# Mutations in a nanobody modelled against a fowlpox C-type lectin domain

The nanobody covered a surface made of a lysine-rich helix, a neighbouring strand and the loops beside them. This surface belonged to the C-type lectin domain of the putative C-type lectin protein FPV001/FPV260 of Fowlpox virus. All structures and binding outcomes described here were computed, and none was measured.

Target sequence: CPRDWISHNGICLLSTGEKVGFRQGIQKCEKLGSDMIGKSEEEMKALKNIWTGNDHSRFWVDNRAAASTFDPVNECAYGTRSSVSEVPKVLTSPCSVRRYLVCK

Starting nanobody sequence: QVQLQESGGGLVQAGGSLRLSCKASGIDVSNYLMTWYRQAPGKERELVALILSRDKEGTVDSVKGRFTISRDNVQNTVYLEMNNLKPEDTAVYYCNADRPRQFQSYWGQGTQVTVSS

The two are predicted to dock like this:
Amino acid sequence: CPRDWISHNGICLLSTGEKVGFRQGIQKCEKLGSDMIGKSEEEMKALKNIWTGNDHSRFWVDNRAAASTFDPVNECAYGTRSSVSEVPKVLTSPCSVRRYLVCK
Amino acid sequence: QVQLQESGGGLVQAGGSLRLSCKASGIDVSNYLMTWYRQAPGKERELVALILSRDKEGTVDSVKGRFTISRDNVQNTVYLEMNNLKPEDTAVYYCNADRPRQFQSYWGQGTQVTVSS
Repeated sequence: CPRDWISHNGICLLSTGEKVGFRQGIQKCEKLGSDMIGKSEEEMKALKNIWTGNDHSRFWVDNRAAASTFDPVNECAYGTRSSVSEVPKVLTSPCSVRRYLVCK
Repeated sequence: QVQLQESGGGLVQAGGSLRLSCKASGIDVSNYLMTWYRQAPGKERELVALILSRDKEGTVDSVKGRFTISRDNVQNTVYLEMNNLKPEDTAVYYCNADRPRQFQSYWGQGTQVTVSS
């Protein structure tokens, strides 16, 4: 993995302490030569196994490919993390809300 | 205590150039993801440029080829060189320092850049 990235099961992740809007997050990952984390169970499990921060943190998730009527202003996907051993739940919120960013 | 101090903003004619500086104290910029943002009145704050390492740096498409981000580890300073400035570049420019995995993010106070036509 690149310097400062975390490796888990062949997945490289970078998490930030900065909270960003959804579009800023997409751009930031792209400029790091990466993509925003998706909703796959392997990606979420990799994040859970290396994430040591706030247990109820909310982070953006790139779910655009799954939506045929995606509203890029008002309906952006985000994950919620729990301290219990479970896959993070994916919900929707306005895209301008500032949330943590995870790049892959 | 961590402080980020932006400087180098001001009023400039369209087509002109400015160099913004973000001088850090209390952190080592070489260990941080350093990002320039800008915010114009009534608009969302937007990403301008970032640098994590020599091989991981870049600028957004709207400023690509006109702005360059760089880092001086001896001076503990990050620069944004802005060339061929346009009125749409008018904004307050902010420096952000983010340490991966540490949930720590620091902001400067911002520097005003005004580009007149």

Residues were numbered sequentially along each chain, without an antibody numbering scheme. In the starting model, the binder's CDR1, CDR2 and framework lay against target helix residues Q27, K28, K31 and L32. Its CDR3 followed the target from L14 to E18 and also reached target I6, W51 and Y100. All mutations were in the binder, and each mutant was made from, and compared with, the best design so far.

## 1. D55T

The call for D55T was that predicted binding went up, and the mutation was kept. It removed a negative charge from CDR2, but neither aspartate nor threonine made steady contact with the target. The contacts therefore did not explain the gain.

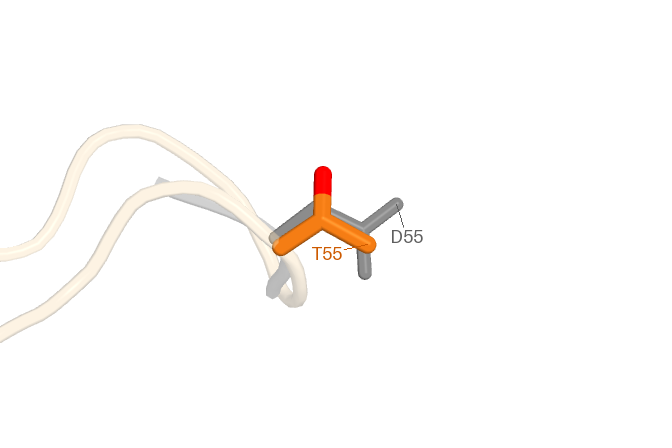
Close-up of D55T, with no target residue near enough to draw; in all close-ups the old side chain is gray, the new one orange and target residues blue. The close-ups each come from a single predicted structure, whose polar contacts are dashed; a bond that most other predictions lack is treated as absent in the text.

## 2. P100A

Under P100A, modelled binding to the target was worse, and proline stayed. In CDR3, this proline had rested against target D4 and L14, whereas alanine only grazed them and S15. Hydrogen bonds from binder K56 to the target L32 backbone, and between the backbones of binder R101 and target S15, also disappeared. Alanine probably offered too little nonpolar surface and may have loosened the loop.

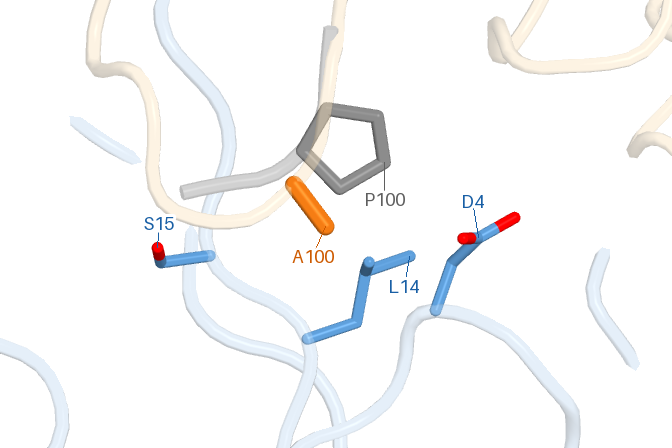
Close-up of P100A with target D4, L14 and S15.

## 3. T35A/F103W

With T35A/F103W, predicted binding deteriorated sharply, and the pair was dropped. No reliable bound arrangement emerged. In the parent, T35 of CDR1 had hydrogen-bonded to target K28, and F103 of CDR3 had lain against target W51 and Y100. Losing the hydroxyl or enlarging the ring could each have been responsible.

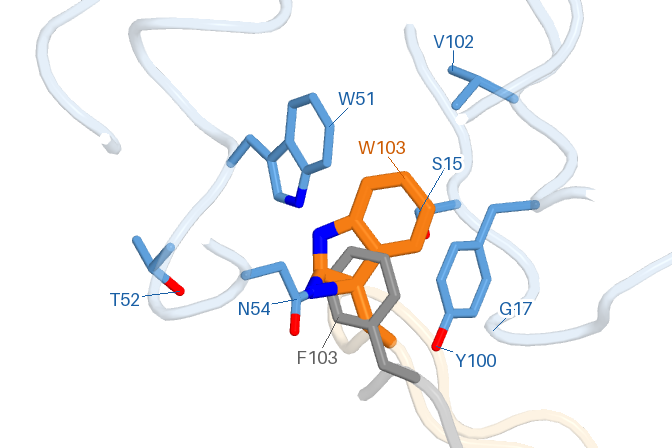
Close-up of F103W with target residues including W51, N54 and Y100.

## 4. R101H

For R101H, the prediction was a large rise in binding, and this mutant became the best design so far. The CDR3 arginine had touched target I6 and formed a backbone-to-backbone hydrogen bond with target S15. Histidine kept both, gained contact with target L14, and added hydrogen bonds to S15 and to the backbones of target D4 and S15. Its compact ring, able to donate and accept hydrogen bonds, appeared well suited to a site mixing nonpolar side chains with exposed backbone.

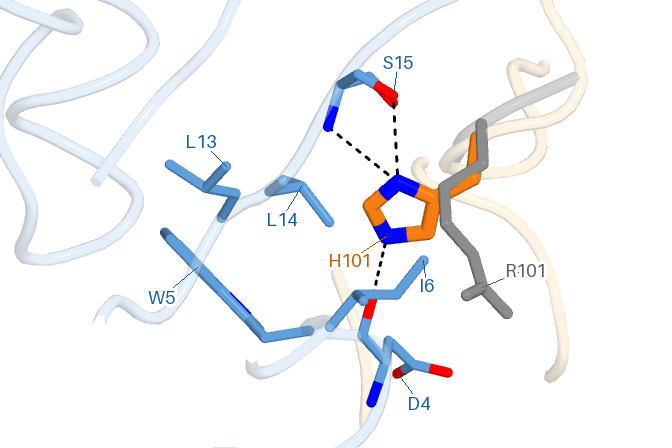
Close-up of R101H with target residues including D4, I6, L14 and S15.

## 5. H101T/F103H

Under H101T/F103H, computed binding was far worse, so neither mutation was retained. Binder T101 kept only the contact with target I6 and the backbone pairing with S15. Binder H103 hydrogen-bonded to target S15 and still touched W51 but no longer reached target Y100, while binder D98 lost its packing against target G17. The loss of the histidine's bonds at position 101 was a plausible cause, although the two mutations were not separated.

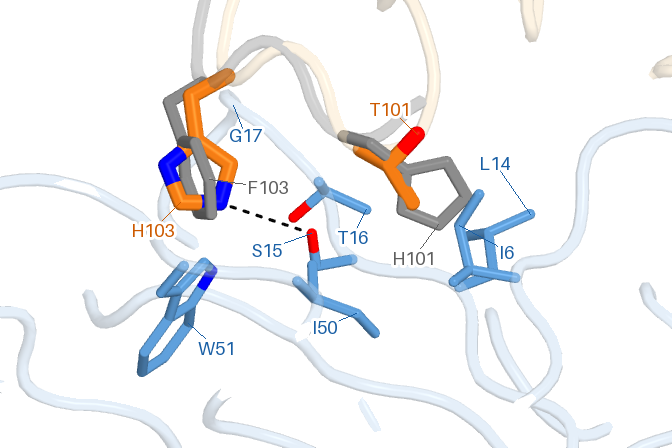
Close-up of H101T/F103H with target residues including I6, L14, S15 and W51.

## 6. L50W/T59Q

Predicted binding fell steeply with L50W/T59Q, which was discarded. The mutant could not be placed on the target with confidence. In CDR2, L50 had nestled against K28, K31 and L32 of the target helix, while T59 had only brushed K31. Tryptophan may have been too bulky for that space, but an effect of the glutamine could not be excluded.

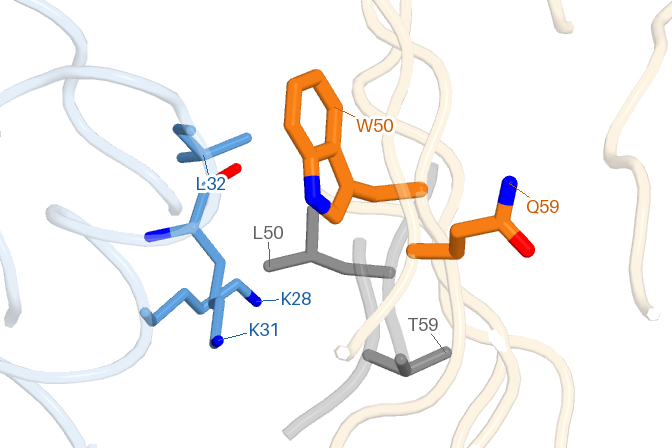
Close-up of L50W/T59Q with target K28, K31 and L32.

## 7. G58S/P100L

The call for G58S/P100L was a rise in predicted binding, and both mutations were carried forward. In CDR2, G58 had made no steady contact, whereas serine lay against target K31 and hydrogen-bonded to its backbone. In CDR3, leucine kept the proline's contact with target L14 and extended to T16. Binder L47 and F103 gained contacts with target K31 and N54, respectively, while binder L33 lost target K28. Both the new hydroxyl and the longer nonpolar side chain could have helped, so neither could be credited alone.

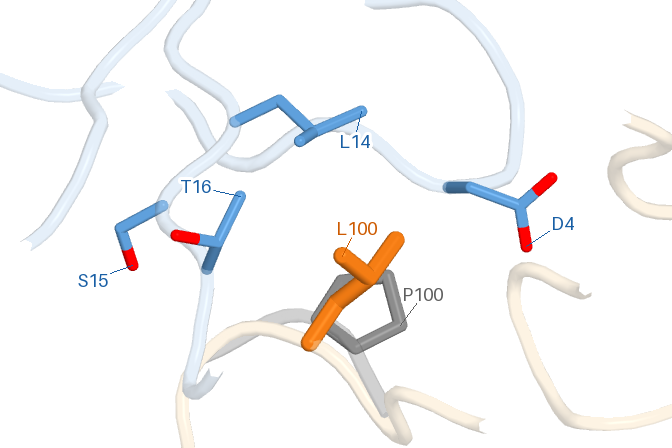
Close-up of P100L with target D4, L14, S15 and T16.

## 8. D98N

Under D98N, binding was expected to be worse, and aspartate stayed. Binder D98, in CDR3, had lain against target T16 and G17 and hydrogen-bonded to the backbone of G17 and E18, despite the nearby negative charge of E18. Asparagine touched and hydrogen-bonded to E18 but lost the backbone bonds. Binder Y37, L47 and L52 also lost packing against target E18, K31 and D4, respectively. The backbone bonds apparently outweighed any relief from charge repulsion.

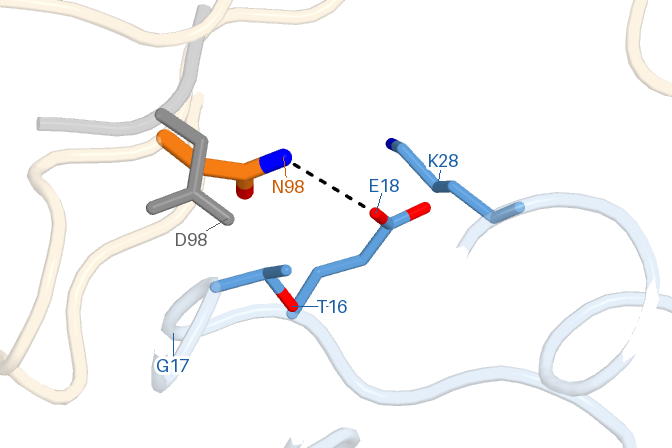
Close-up of D98N with target T16, G17, E18 and K28.

## 9. D98S

D98S lowered predicted binding relative to the best design so far and was not kept. Serine hydrogen-bonded to the backbone of target T16 in place of G17 and E18. Binder L33 and L100 picked up contacts, but the packing of binder Y37 and L47 again diminished, and binder H101 lost a hydrogen bond to target S15. A short hydroxyl side chain seemed unable to stand in for the carboxylate.

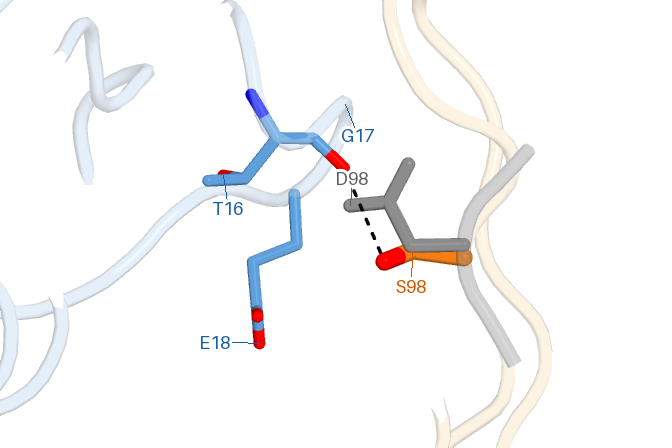
Close-up of D98S with target T16, G17 and E18.

## 10. L33Q

For L33Q, the prediction was a large drop in binding, so leucine was retained. The model gave no dependable complex from which to read new contacts. Binder L33, in CDR1, had rested against target L32. A polar amide probably suited this nonpolar contact poorly, since burying it would cost hydrogen bonds to water.

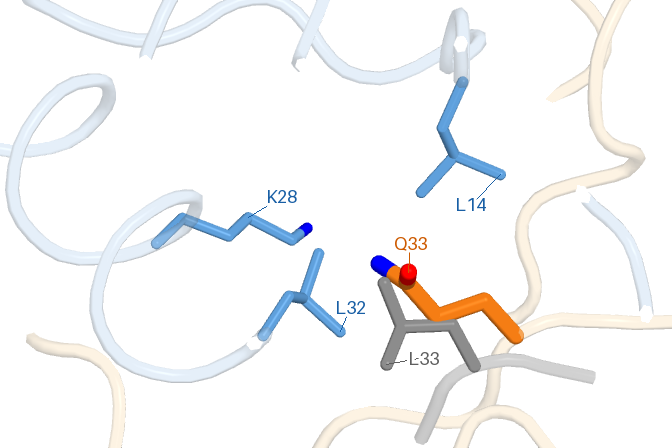
Close-up of L33Q with target L14, K28 and L32.

## 11. L100P/H101R

Under L100P/H101R, which restored the starting residues at both positions, modelled binding was far worse, and the reversal was dropped. Proline touched target L14 but not T16. Arginine kept target I6 and hydrogen bonding to S15, but lost L14 and the bond to the target D4 backbone. The result agreed with the earlier gain from R101H, while leaving the leucine's own contribution unresolved.

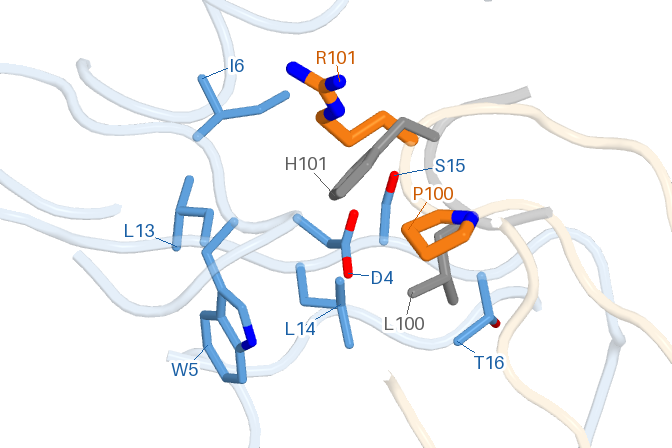
Close-up of L100P/H101R with target residues including D4, I6, L14, S15 and T16.

## 12. D98L/F103N

Computed binding deteriorated greatly with D98L/F103N, and the pair was set aside. Its position on the target was too uncertain to interpret. A leucine side chain could not reproduce the aspartate's hydrogen bonds to the target G17 and E18 backbone. Asparagine also replaced the ring that had lain against target N54 and Y100, so the loss could not be assigned to one mutation.

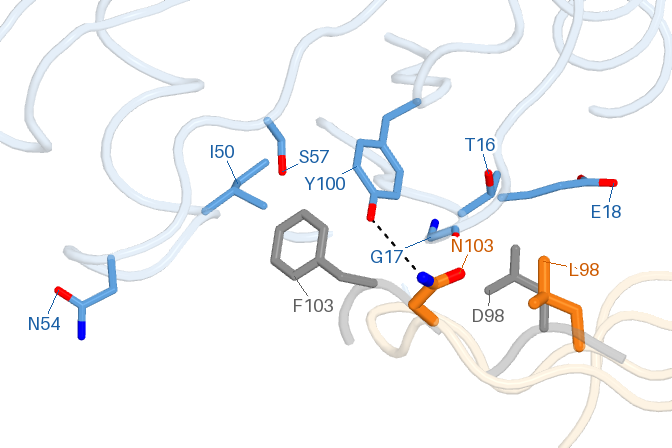
Close-up of D98L/F103N with target residues including G17, E18, N54 and Y100.

## 13. F103Q

The call for F103Q was that predicted binding stayed flat, and phenylalanine remained in the design. The ring had contacted target N54 and Y100. Glutamine lay against target W51 and Y100 and hydrogen-bonded to N54 and S57. These polar bonds may have compensated for the missing ring, at a site offering both aromatic and polar partners.

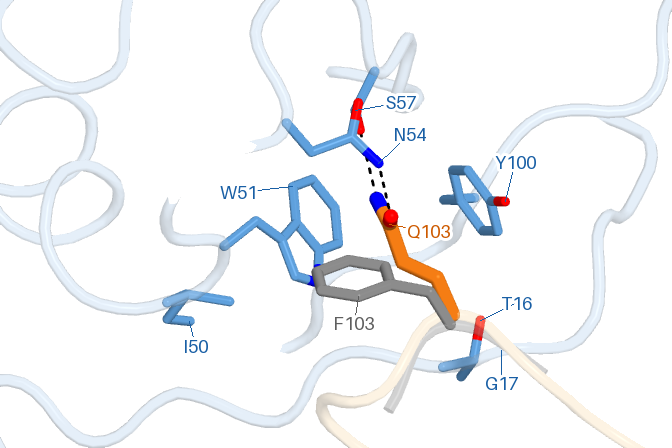
Close-up of F103Q with target residues including W51, N54, S57 and Y100.

## 14. S53I

Under S53I, predicted binding was worse, and serine was kept. This CDR2 serine had only skimmed target R3 and D4, and isoleucine merely brushed D4. Binder R54, D98 and H101 gained some packing, but binder L52 lost target D4 and H101 lost a hydrogen bond to target S15. The branched side chain may have disturbed its neighbours without finding a nonpolar partner.

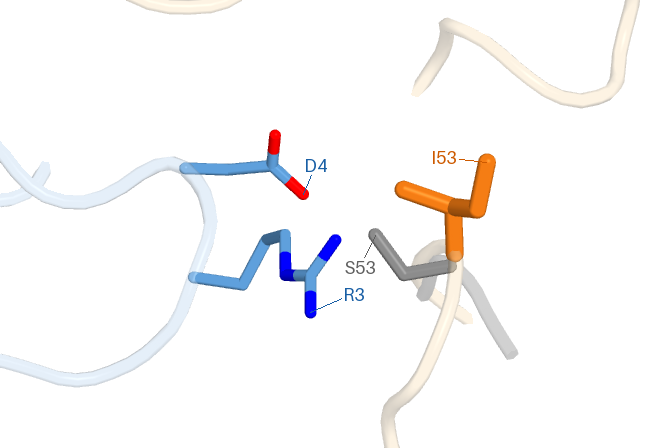
Close-up of S53I with target R3 and D4.

## 15. D98A

D98A weakened modelled binding and was not adopted. Alanine made only glancing contact with target T16, G17 and E18, without the aspartate's hydrogen bonds. Binder Q104 gained a backbone pairing with target G17, but binder L33, Y37 and L47 lost packing against target L32, E18 and K28's helix neighbour K31, respectively. Y37 and L47 had suffered likewise with asparagine and serine, suggesting that D98 also helped to seat the framework.

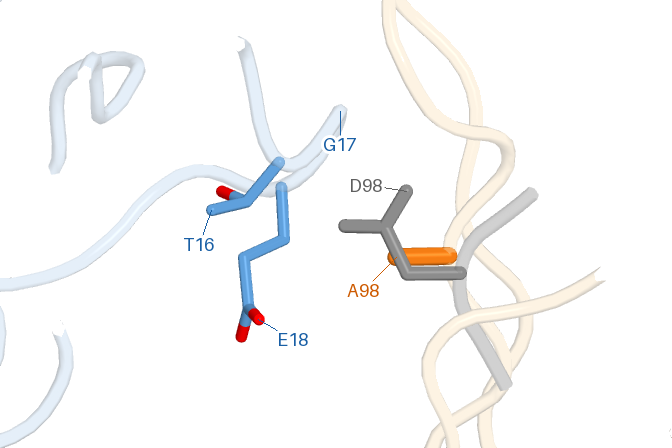
Close-up of D98A with target T16, G17 and E18.

## 16. D98R

For D98R, the prediction was a steep fall in binding, so aspartate again stayed. No trustworthy binding mode was found, even though a positive charge might have complemented target E18. Arginine was probably too long for the site, and its side chain could not accept hydrogen bonds from the target backbone as a carboxylate can.

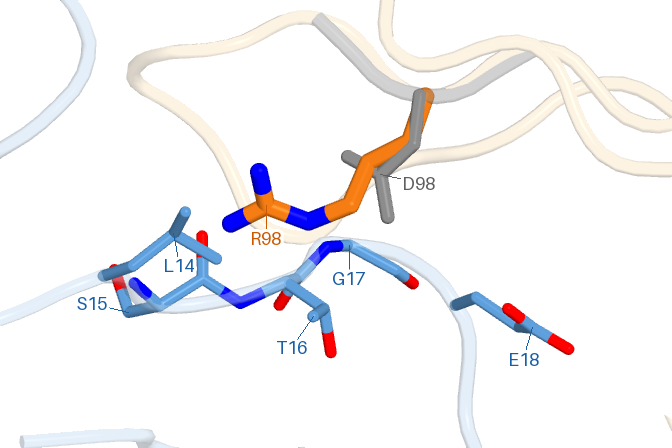
Close-up of D98R, laid onto the earlier design's pose, with target L14, S15, T16, G17 and E18.

## 17. D98Y/F103T

Under D98Y/F103T, binding was expected to be far worse, and both mutations were discarded. The modelled placement was again unreliable. Tyrosine put a large ring where aspartate had met the target G17 and E18 backbone, and threonine shortened the side chain facing target N54 and Y100. The result fitted the other losses at binder position 98, though threonine may have contributed.

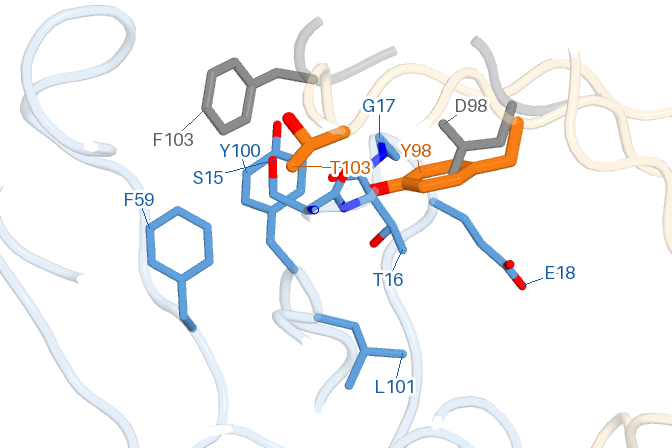
Close-up of D98Y/F103T, laid onto the earlier design's pose, with target residues including G17, E18 and Y100.

## 18. L100M

With L100M, predicted binding held roughly steady, and leucine was retained. Methionine kept the contact with target L14 and exchanged T16 for D4. The two nonpolar side chains, similar in size, appeared to cover this patch about equally well.

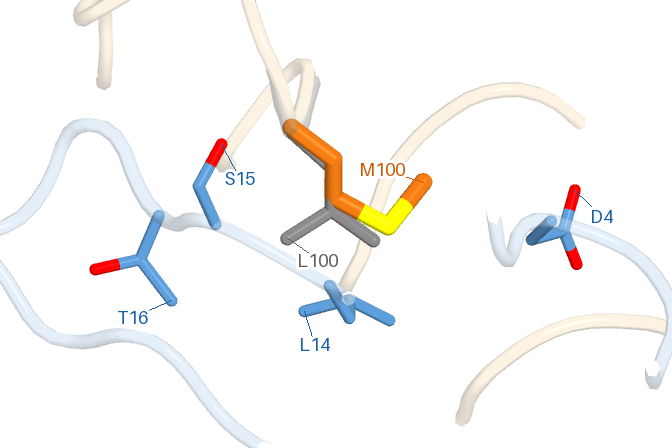
Close-up of L100M with target D4, L14, S15 and T16.

## The final design and what the predictions favored

The best design overall carried D55T, G58S, P100L and R101H. It was predicted to bind far better than the starting nanobody, and its interface was modelled with confidence.

Final nanobody sequence: QVQLQESGGGLVQAGGSLRLSCKASGIDVSNYLMTWYRQAPGKERELVALILSRTKESTVDSVKGRFTISRDNVQNTVYLEMNNLKPEDTAVYYCNADRLHQFQSYWGQGTQVTVSS

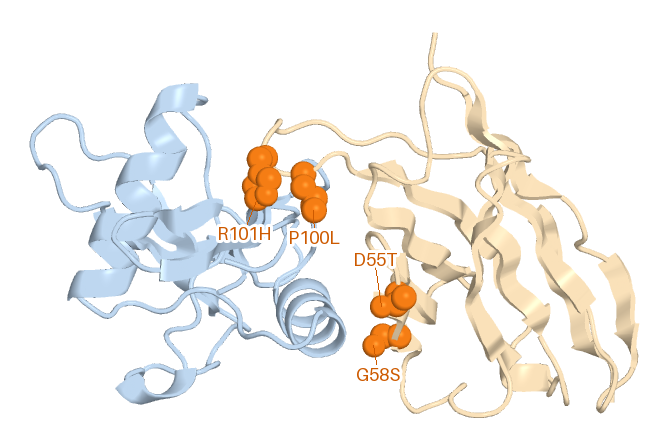
The whole final complex, with the target pale blue, the binder pale orange and the side chains that differ from the start as orange spheres.

Along the target's strand and adjoining loops, the predictions favored a CDR3 that hydrogen-bonded to exposed backbone. Binder position 101 did best with histidine, bonded to target D4 and S15 and resting against I6 and L14. Position 98 favored aspartate against the target G17 and E18 backbone. Leucine and methionine served about equally at position 100, over target L14, as did phenylalanine and glutamine at position 103, beside target Y100.

On the target helix, the predictions favored leucine at binder position 33, against target L32. The best design also kept binder L47 and L50 against target K28 and K31, hydrogen bonds from binder T35 and Y37 to K28, and a salt bridge from binder D61 to K31, although these were not tested singly. Serine at position 58 was favored together with L100, and threonine at position 55 was favored for reasons the contacts did not reveal.

The predictions argued against glutamine at binder position 33, isoleucine at 53, alanine at 100 and a return to arginine at 101. They also disfavored every tested replacement of binder D98, including those that removed or reversed its apparent charge clash with target E18.